# Substitutions in a nanobody directed at an actinomycete dehydrogenase/thioesterase

The target was a bifunctional 3-hydroxyacyl-CoA dehydrogenase/thioesterase from Actinomycetes, and the sequence used may represent a single domain of it.

Target sequence: MAIDLPSVAQIRELPAVLEGRVSAREIDDNGHMNVLYYLEHNIRAADILLRAAGLDEQYRRERRLGLFTTEHHIAYYSELREGDPLTVHARVLERADKAVHMMTFLVDPQRERLSNTLEIMLVHVDLERRRAASMPEDLAAAVDDLVAVSGKLTWSAPVCGVMGIRR

The site was a largely nonpolar surface formed by target residues I48, L49 and A52 in one helical segment, L146 and V149 in another, P15 in a loop and V17 in a strand. The target's helical D145 added a negative charge. The binder was a nanobody (VHH) of 121 residues, numbered here sequentially and not by an antibody scheme.

Starting nanobody sequence: QWQLVESGGGLVQAGGSLRLSCTASGRSISRLQMGWYRQTAGNEREWVAFIDKDDETTYADSVKGRFTISRDNAKNTVYLQMNSLKPEDTAVYYCARVLLFNPKSAYVLYWGQGTPVTVSS

Predicted complex (target, then binder):
Amino acid sequence: MAIDLPSVAQIRELPAVLEGRVSAREIDDNGHMNVLYYLEHNIRAADILLRAAGLDEQYRRERRLGLFTTEHHIAYYSELREGDPLTVHARVLERADKAVHMMTFLVDPQRERLSNTLEIMLVHVDLERRRAASMPEDLAAAVDDLVAVSGKLTWSAPVCGVMGIRR
Amino acid sequence: QWQLVESGGGLVQAGGSLRLSCTASGRSISRLQMGWYRQTAGNEREWVAFIDKDDETTYADSVKGRFTISRDNAKNTVYLQMNSLKPEDTAVYYCARVLLFNPKSAYVLYWGQGTPVTVSS
């Protein structure tokens, strides 16, 4: 079953969370960006968005709570080469009491192409007990705001179909 | 859940002043990033002023030195003091809850309904 990918114009309905360029250290022996750095750019963008929602260093230190990744699904659609610009955009698809489902989109703005996606499952944890914990009301509200932004978009995120919040 | 309500707009002569207010309900604005935007008919909203979690402020070049953003946590209200108004400041002004600030493309979570400002020559 083919997944309908969003256009770059559709993805840009979300502001870029991260902007950058492919550096020389990111290039593999084949002359294009190593898959590790696709993951790195996507993870950095997800972290930027989640910190802005309140999951920052102060939250972790003072409340002793955090988010752990439990699943990734990563897809590659086009290569990036040294010096190429990139932007990363993000949607928070769904929140449960102890979990967040989101997707990041790495875009090649020079060639107007979706380069890669990262689908992410996150679990909210008690850092002292190292087990799943309910989100405090303020964080839950902030994450729900991000879900609402995603819900206003008319295009579907190209989820893999085997990840997501299970009840 | 969140509601942002702007007030204080109206008709003013060039050179005059207005103070816009944006009162939030449902949640405290303390340490939240907030902004003011404006829009003329047929154009995209443009950024005017921004206040970050530490009350550091930033302004668009077209209003710098004339407009001041501030907040009063006790009243859960963000203000835009507009001085030395010009006809080109005529627009609908929107209060915004801003998650990630960028002068060209901010990540805005909530917009107010807007308050119109008309500056006559």

The starting nanobody met the site mainly through its third complementarity-determining region (CDR3), where L99, L100 and Y107 covered the nonpolar surface. Target D145 lay against the nanobody's L109 and Y110, accepted a hydrogen bond from Y110 and formed a salt bridge with R27 of CDR1.

All structures and changes in binding were computed, and none was measured. Each variant was compared with the baseline, the best design up to that point.

## L99→M + Y107→E + V108→E

These substitutions lay in CDR3, where L99 had rested on target A52, Y107 had covered target P15, L49, L146 and V149, and V108 had grazed target V149. The result was a large predicted loss, and the baseline was kept.

The variant could not be placed reliably on the target. Putting a carboxylate in place of a ring on a nonpolar surface was probably costly, although the three effects could not be separated.

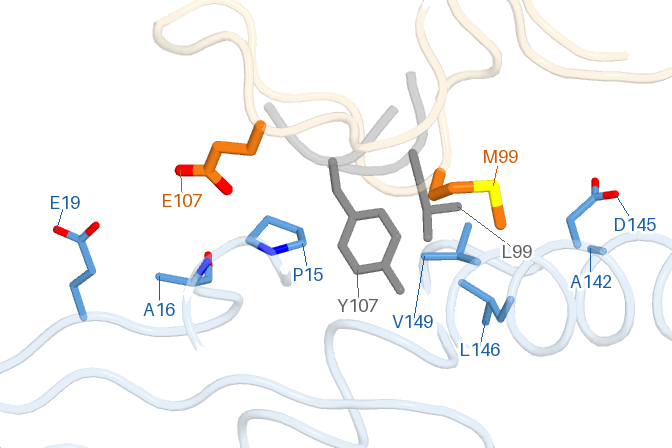
Y107→E and L99→M, with old side chains in gray, new ones in orange and target residues, including P15, D145, L146 and V149, in blue. Each close-up shows one of several predicted models, with close polar atoms joined by dashes; a bond that most other predictions lack is treated as absent in the text.

## L100→V + A106→K + Y107→S

In CDR3, L100 had contacted target V17, I48 and A52, A106 had brushed target P15, and Y107 had spanned both helical segments. The modelled interaction became much weaker, so the variant was dropped.

No dependable binding geometry emerged. Valine and serine are smaller than the residues they replaced, which suggested lost packing, though the added lysine could also have contributed.

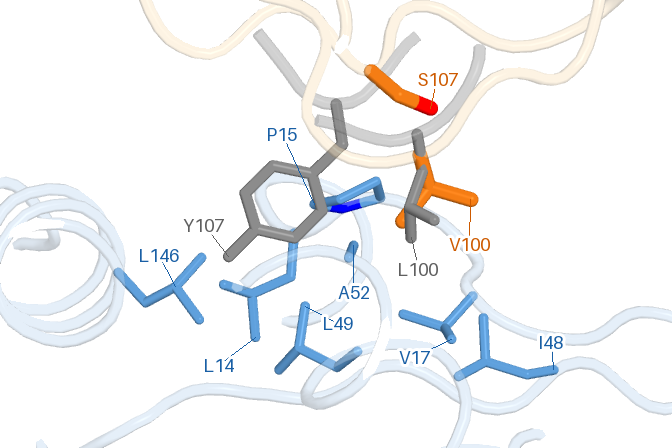
Y107→S and L100→V, shown with target P15, V17, I48, L49, A52 and L146.

## R27→W + L100→Y + S105→F

Aromatic residues replaced the CDR1 arginine paired with target D145, the CDR3 leucine on target V17, I48 and A52, and a CDR3 serine just touching target P15. Together they were predicted to destabilize the complex greatly and were not retained.

The variant's position was too uncertain to assign contacts. Tryptophan cannot form the salt bridge, and the larger rings may have crowded the interface.

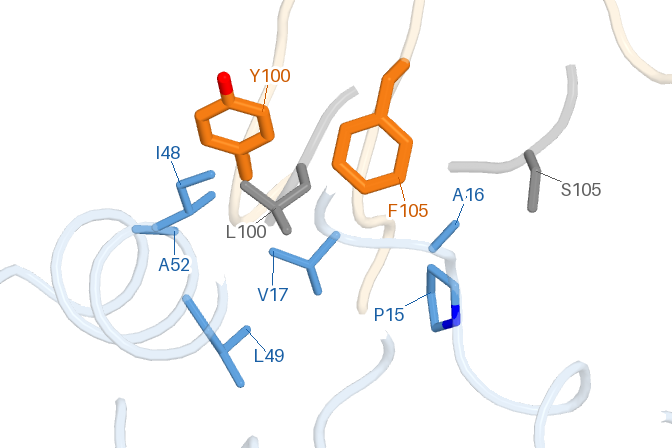
L100→Y and S105→F, shown with target P15, V17, I48, L49 and A52.

## Q33→P + E56→D + S105→T

Neither Q33 in CDR1 nor E56 in CDR2 had made lasting contact with the target, and S105 in CDR3 had only skimmed target P15. The combination gave a predicted gain and became the baseline.

None of the new residues touched the target consistently, so contacts did not explain the result. An effect on loop shape was possible, but no single substitution could be credited.

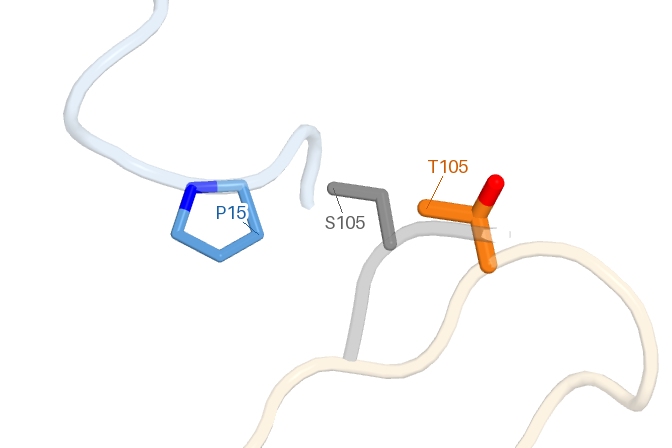
S105→T, shown with target P15.

## R31→Y

R31 in CDR1 had made marginal contact with target Q58. With tyrosine there, the modelled interface deteriorated, and arginine was kept.

Y31 found no stable partner on the target. The flexible, charged arginine may have supplied a loose polar attraction that the ring could not reproduce.

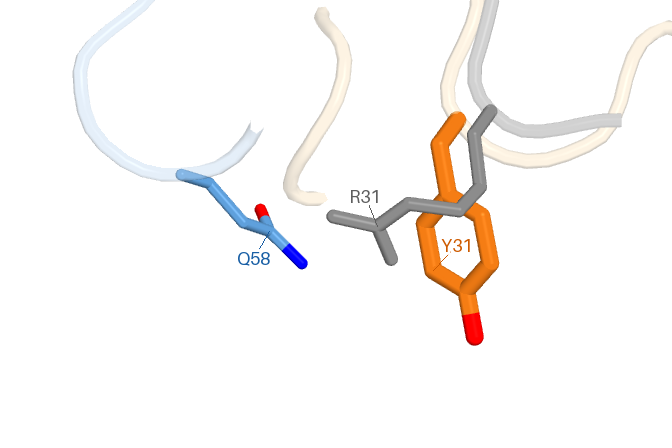
R31→Y, shown with target Q58.

## P33→S + V98→I + A106→S

P33 in CDR1 and V98 and A106 in CDR3 had no persistent target contacts in the baseline. Predicted binding was essentially unchanged, and the baseline stood.

The replacements also stayed off the target. These positions appeared to tolerate modest changes, unless opposing effects had cancelled.

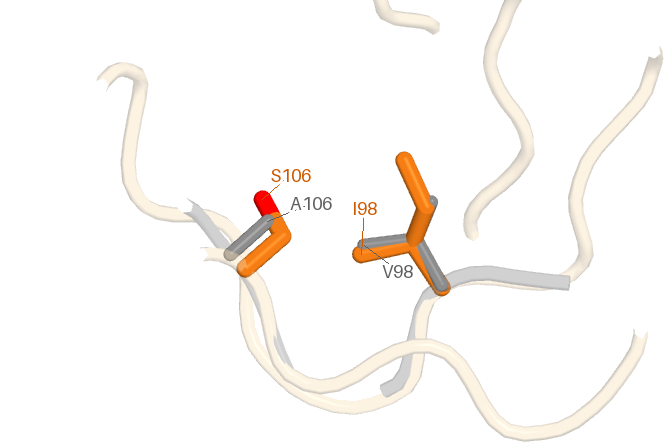
A106→S and V98→I, with no target residue near enough to be drawn.

## R27→Y + Y107→F + Y110→R

R27 in CDR1 and Y110 in CDR3 had made the salt bridge and hydrogen bond to target D145, while Y107 had lain against target P15, V17 and L49. Replacing all three caused a large predicted loss, and the variant was set aside.

No reliable complex was obtained. Disruption around target D145 was a plausible cause, despite the new arginine at nanobody position 110, but removal of the Y107 hydroxyl may also have mattered.

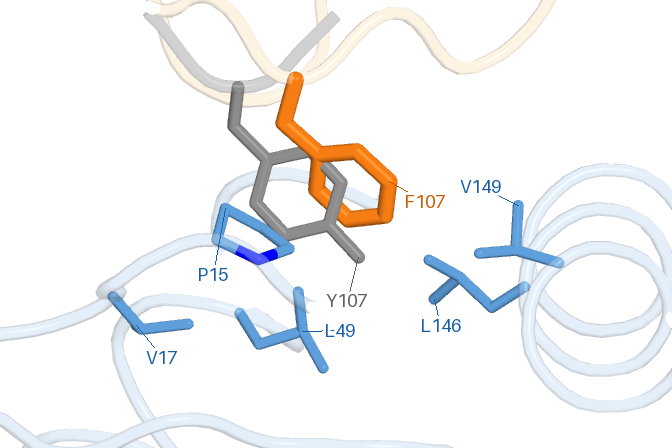
Y107→F, shown with target P15, V17, L49, L146 and V149.

## F101→L

F101 in CDR3 had held no steady contact with the target. Leucine was predicted to stabilize the complex, and this variant became the baseline.

L101 settled on target V17, I48 and L49, while its neighbour L100 left target V17, I48 and A52. Elsewhere in CDR3, L99 reached target A53 and L146, and Y107 formed a hydrogen bond to the backbone of target A90. The smaller, branched side chain probably suited this aliphatic patch in a way that let the rest of the loop sit more favorably.

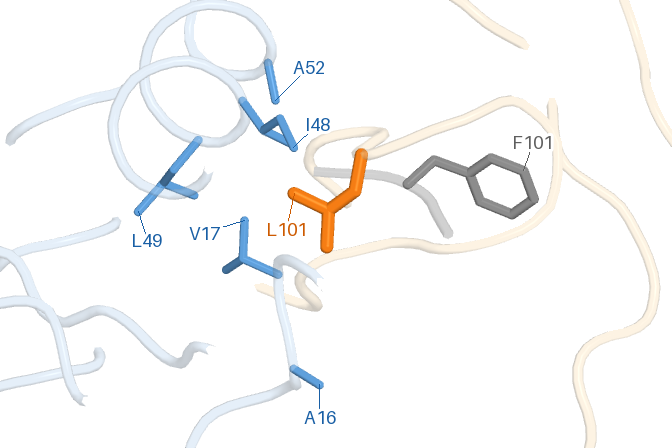
F101→L, with the previous nanobody superposed on the new pose, beside target A16, V17, I48, L49 and A52.

## S30→R

S30 in CDR1 had lacked a regular target partner. The modelled interaction was about as strong with arginine, which was not carried forward.

R30 formed no lasting contact either, consistent with a position outside the interface.

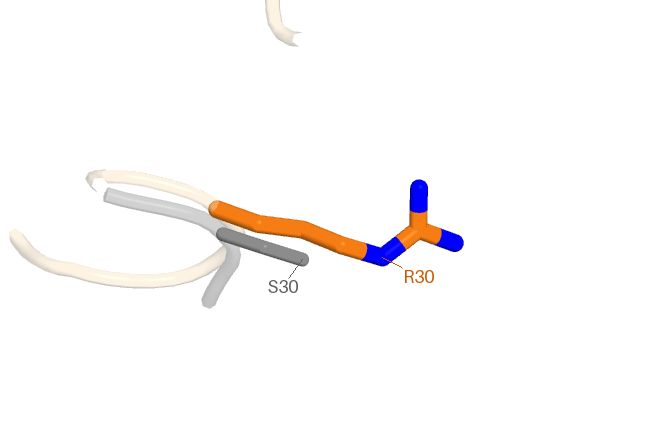
S30→R, with no target residue within drawing distance.

## Y107→W

Y107 in CDR3 had contacted target P15, V17, L49, L146 and V149 and hydrogen-bonded to the backbone of target A90. The modelled interface deteriorated sharply with tryptophan, so tyrosine remained.

W107 kept most of that packing and reached target L14, but lost target V17 and the hydrogen bond. The nanobody's L101 also lost target I48, and its L109 lost target L146. The larger ring, which lacks tyrosine's hydroxyl, probably removed a polar anchor and displaced neighbouring side chains.

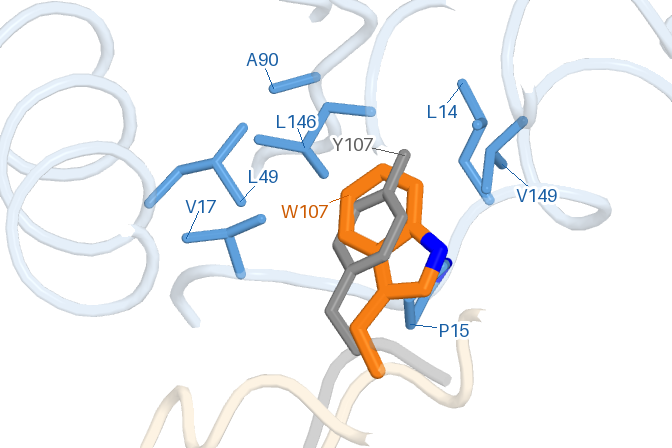
Y107→W, shown with target L14, P15, V17, L49, A90, L146 and V149.

## T58→I + L101→F + N102→S

L101 in CDR3 had occupied the patch at target V17, I48 and L49, whereas T58 in CDR2 and N102 in CDR3 had no sustained target contacts. The substitutions were predicted to destabilize the complex strongly, leaving the baseline in place.

None of the new residues engaged the target steadily. In CDR3, L100 returned to target V17, I48 and A52, L99 lost target A53 and L146, and Y107 lost its bond to target A90. This reversal of the earlier rearrangement pointed to L101→F, although the variant did not isolate it.

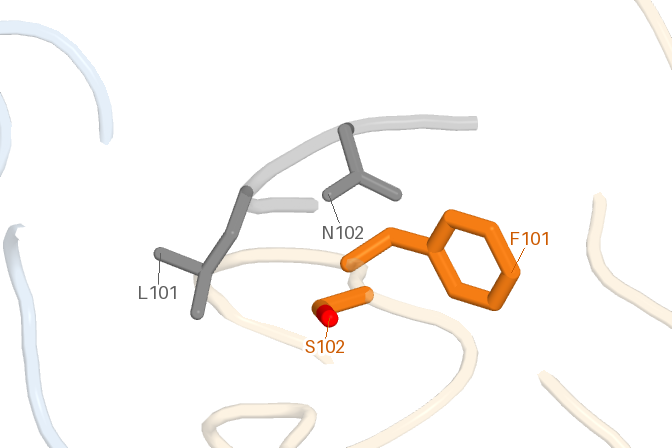
L101→F and N102→S, with the previous nanobody superposed on the new pose and no target residue close enough to show.

## N102→S

N102 in CDR3, which had no stable target contact, was replaced on its own. The modelled interaction became stronger, and serine entered the baseline.

S102 also made no regular contact, leaving the result unexplained by the interface. A smaller residue next to L101 may have eased the loop's conformation. Any such benefit had been masked in the preceding combination.

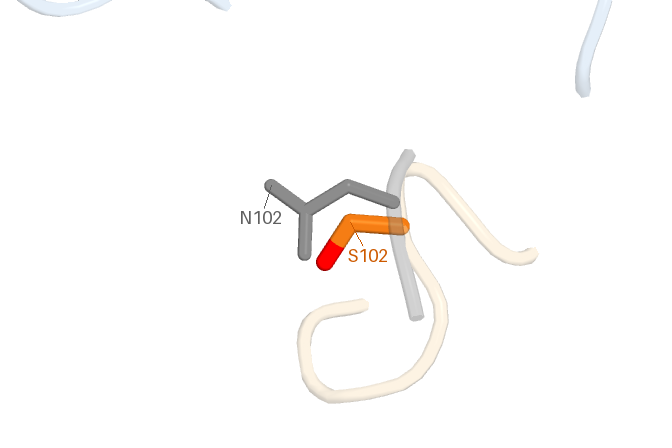
N102→S, with no target residue near enough to appear.

## L101→F

The CDR3 leucine resting on target V17, I48 and L49 was changed to phenylalanine, with S102 in place. A large predicted loss followed, and leucine was retained.

F101 did not hold the patch, and L100 moved back onto target V17, I48 and A52. The nanobody's L99 lost target A53, Y107 lost its bond to target A90, and L109 lost target L146. This substitution alone was enough to rearrange the loop's contacts, which probably accounted for its cost.

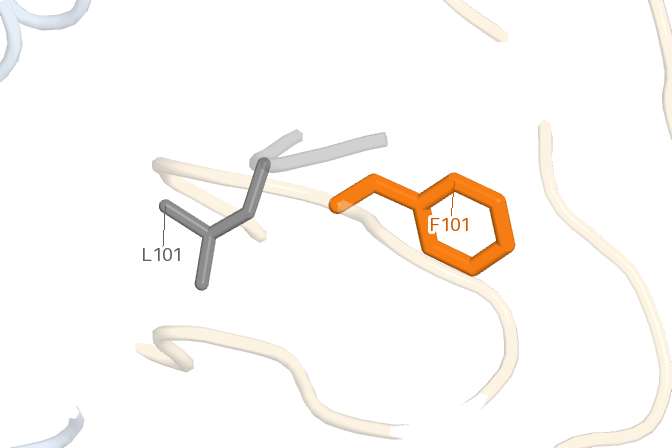
L101→F, with the previous nanobody overlaid on the new pose and no target residue close enough to draw.

## L101→F + K104→R + T105→S

Of these CDR3 residues, only L101 had consistently touched the target, at V17, I48 and L49. The modelled interaction grew far weaker, and the baseline was unchanged.

F101 and R104 had no steady partners, and S105 grazed target P15. The other CDR3 contacts shifted as they had with L101→F alone, suggesting that this substitution dominated and the two conservative changes did not compensate.

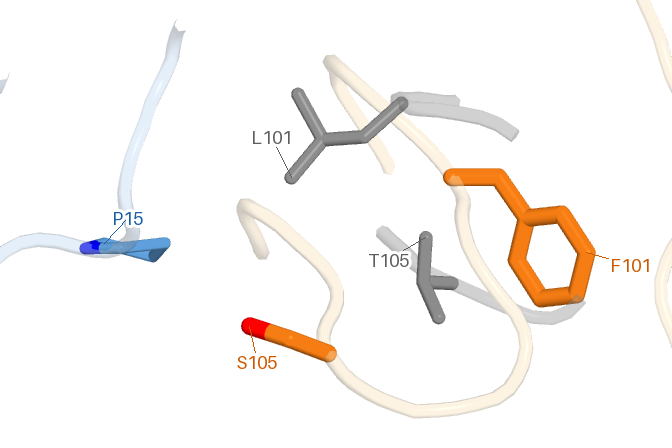
L101→F and T105→S, with the previous nanobody superposed on the new pose, beside target P15.

## T58→I + L101→F + K104→N

T58 in CDR2 and K104 in CDR3, both without lasting target contacts, were replaced along with L101, which had lain on target V17, I48 and L49. The modelled interface deteriorated markedly, and the variant was not adopted.

Here F101 did engage the site, at target P15, V17, I48, L49 and A52, while I58 and N104 remained unengaged. Salt bridges appeared from nanobody K53 to target D56 and from nanobody R97 to target D145. However, L99 lost target A53, and Y107 lost target V17 and L49. The phenyl ring apparently occupied the patch at its neighbours' expense, a cost the new contacts did not seem to repay.

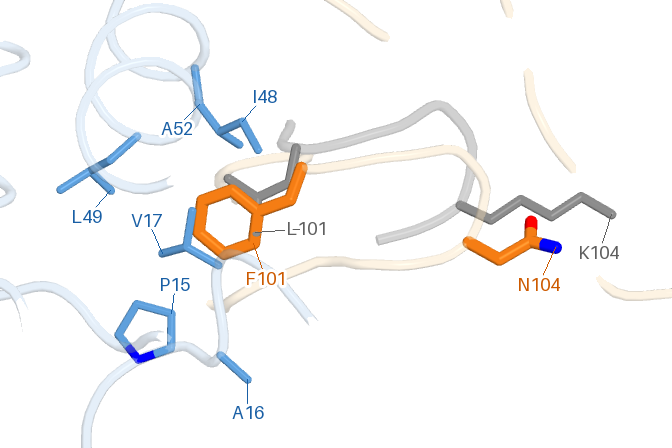
L101→F and K104→N, shown with target P15, V17, I48, L49 and A52.

## L32→R + L101→F + K104→D

L32 in CDR1 and K104 in CDR3 had no persistent target partners, while L101 had covered target V17, I48 and L49. The predicted loss was large, and the baseline was kept.

The variant had no trustworthy bound position. L101→F probably contributed, and a charge in place of the nonpolar L32 may also have disturbed the nanobody's own packing.

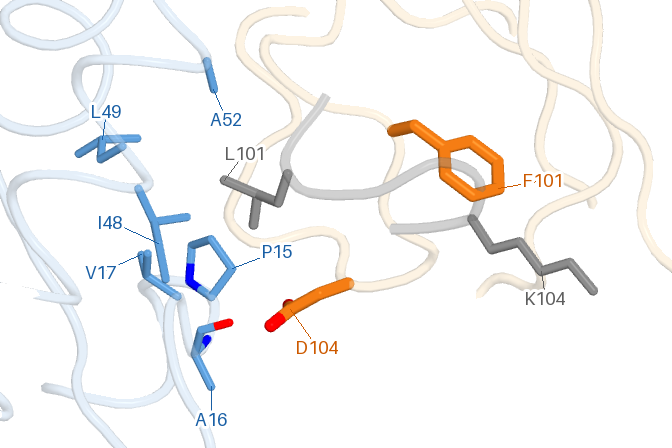
L101→F and K104→D, with the variant superposed on the baseline pose, beside target P15, V17, I48, L49 and A52.

## The resulting design and the preferences of the site

The highest-ranked design carried Q33→P + E56→D + F101→L + N102→S + S105→T. It showed a large predicted gain over the start, and its interface was modelled with confidence.

Final nanobody sequence: QWQLVESGGGLVQAGGSLRLSCTASGRSISRLPMGWYRQTAGNEREWVAFIDKDDDTTYADSVKGRFTISRDNAKNTVYLQMNSLKPEDTAVYYCARVLLLSPKTAYVLYWGQGTPVTVSS

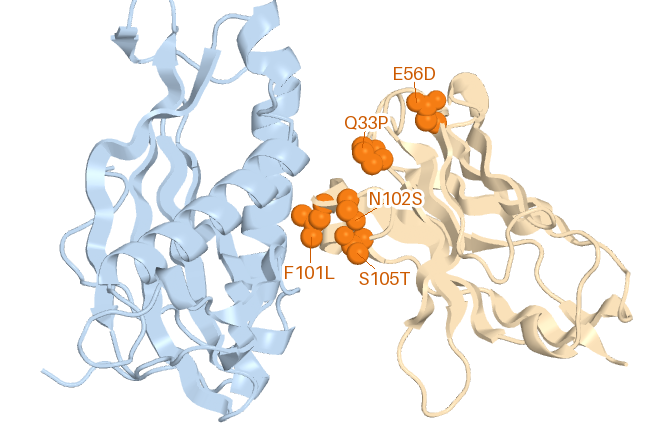
The final complex, with the target in pale blue, the nanobody in pale orange and side chains that differ from the start as orange spheres.

The predictions favored a CDR3 that fitted medium-sized aliphatic side chains and a tyrosine onto the nonpolar site. The clearest preferences were for leucine at nanobody position 101, against target V17, I48 and L49, and for tyrosine at 107, which combined packing on target P15, V17, L49 and L146 with a hydrogen bond to the backbone of target A90. Serine at nanobody position 102 was preferred to asparagine, and arginine at 31 to tyrosine, despite little or no direct contact.

The nanobody's L99 covered target A52, A53 and L146, and its L109 lay against target D145 and L146. The positive charge of R27 and the hydrogen-bonding Y110 complemented target D145. These four nanobody residues were never varied alone, so their roles were inferred mainly from contacts.

The predictions disfavored extra bulk at the core, namely phenylalanine at nanobody position 101 and tryptophan at 107, even where the larger ring made new contacts. They also disfavored combinations that put a charged or small polar residue at 107 or removed the polar partners of target D145.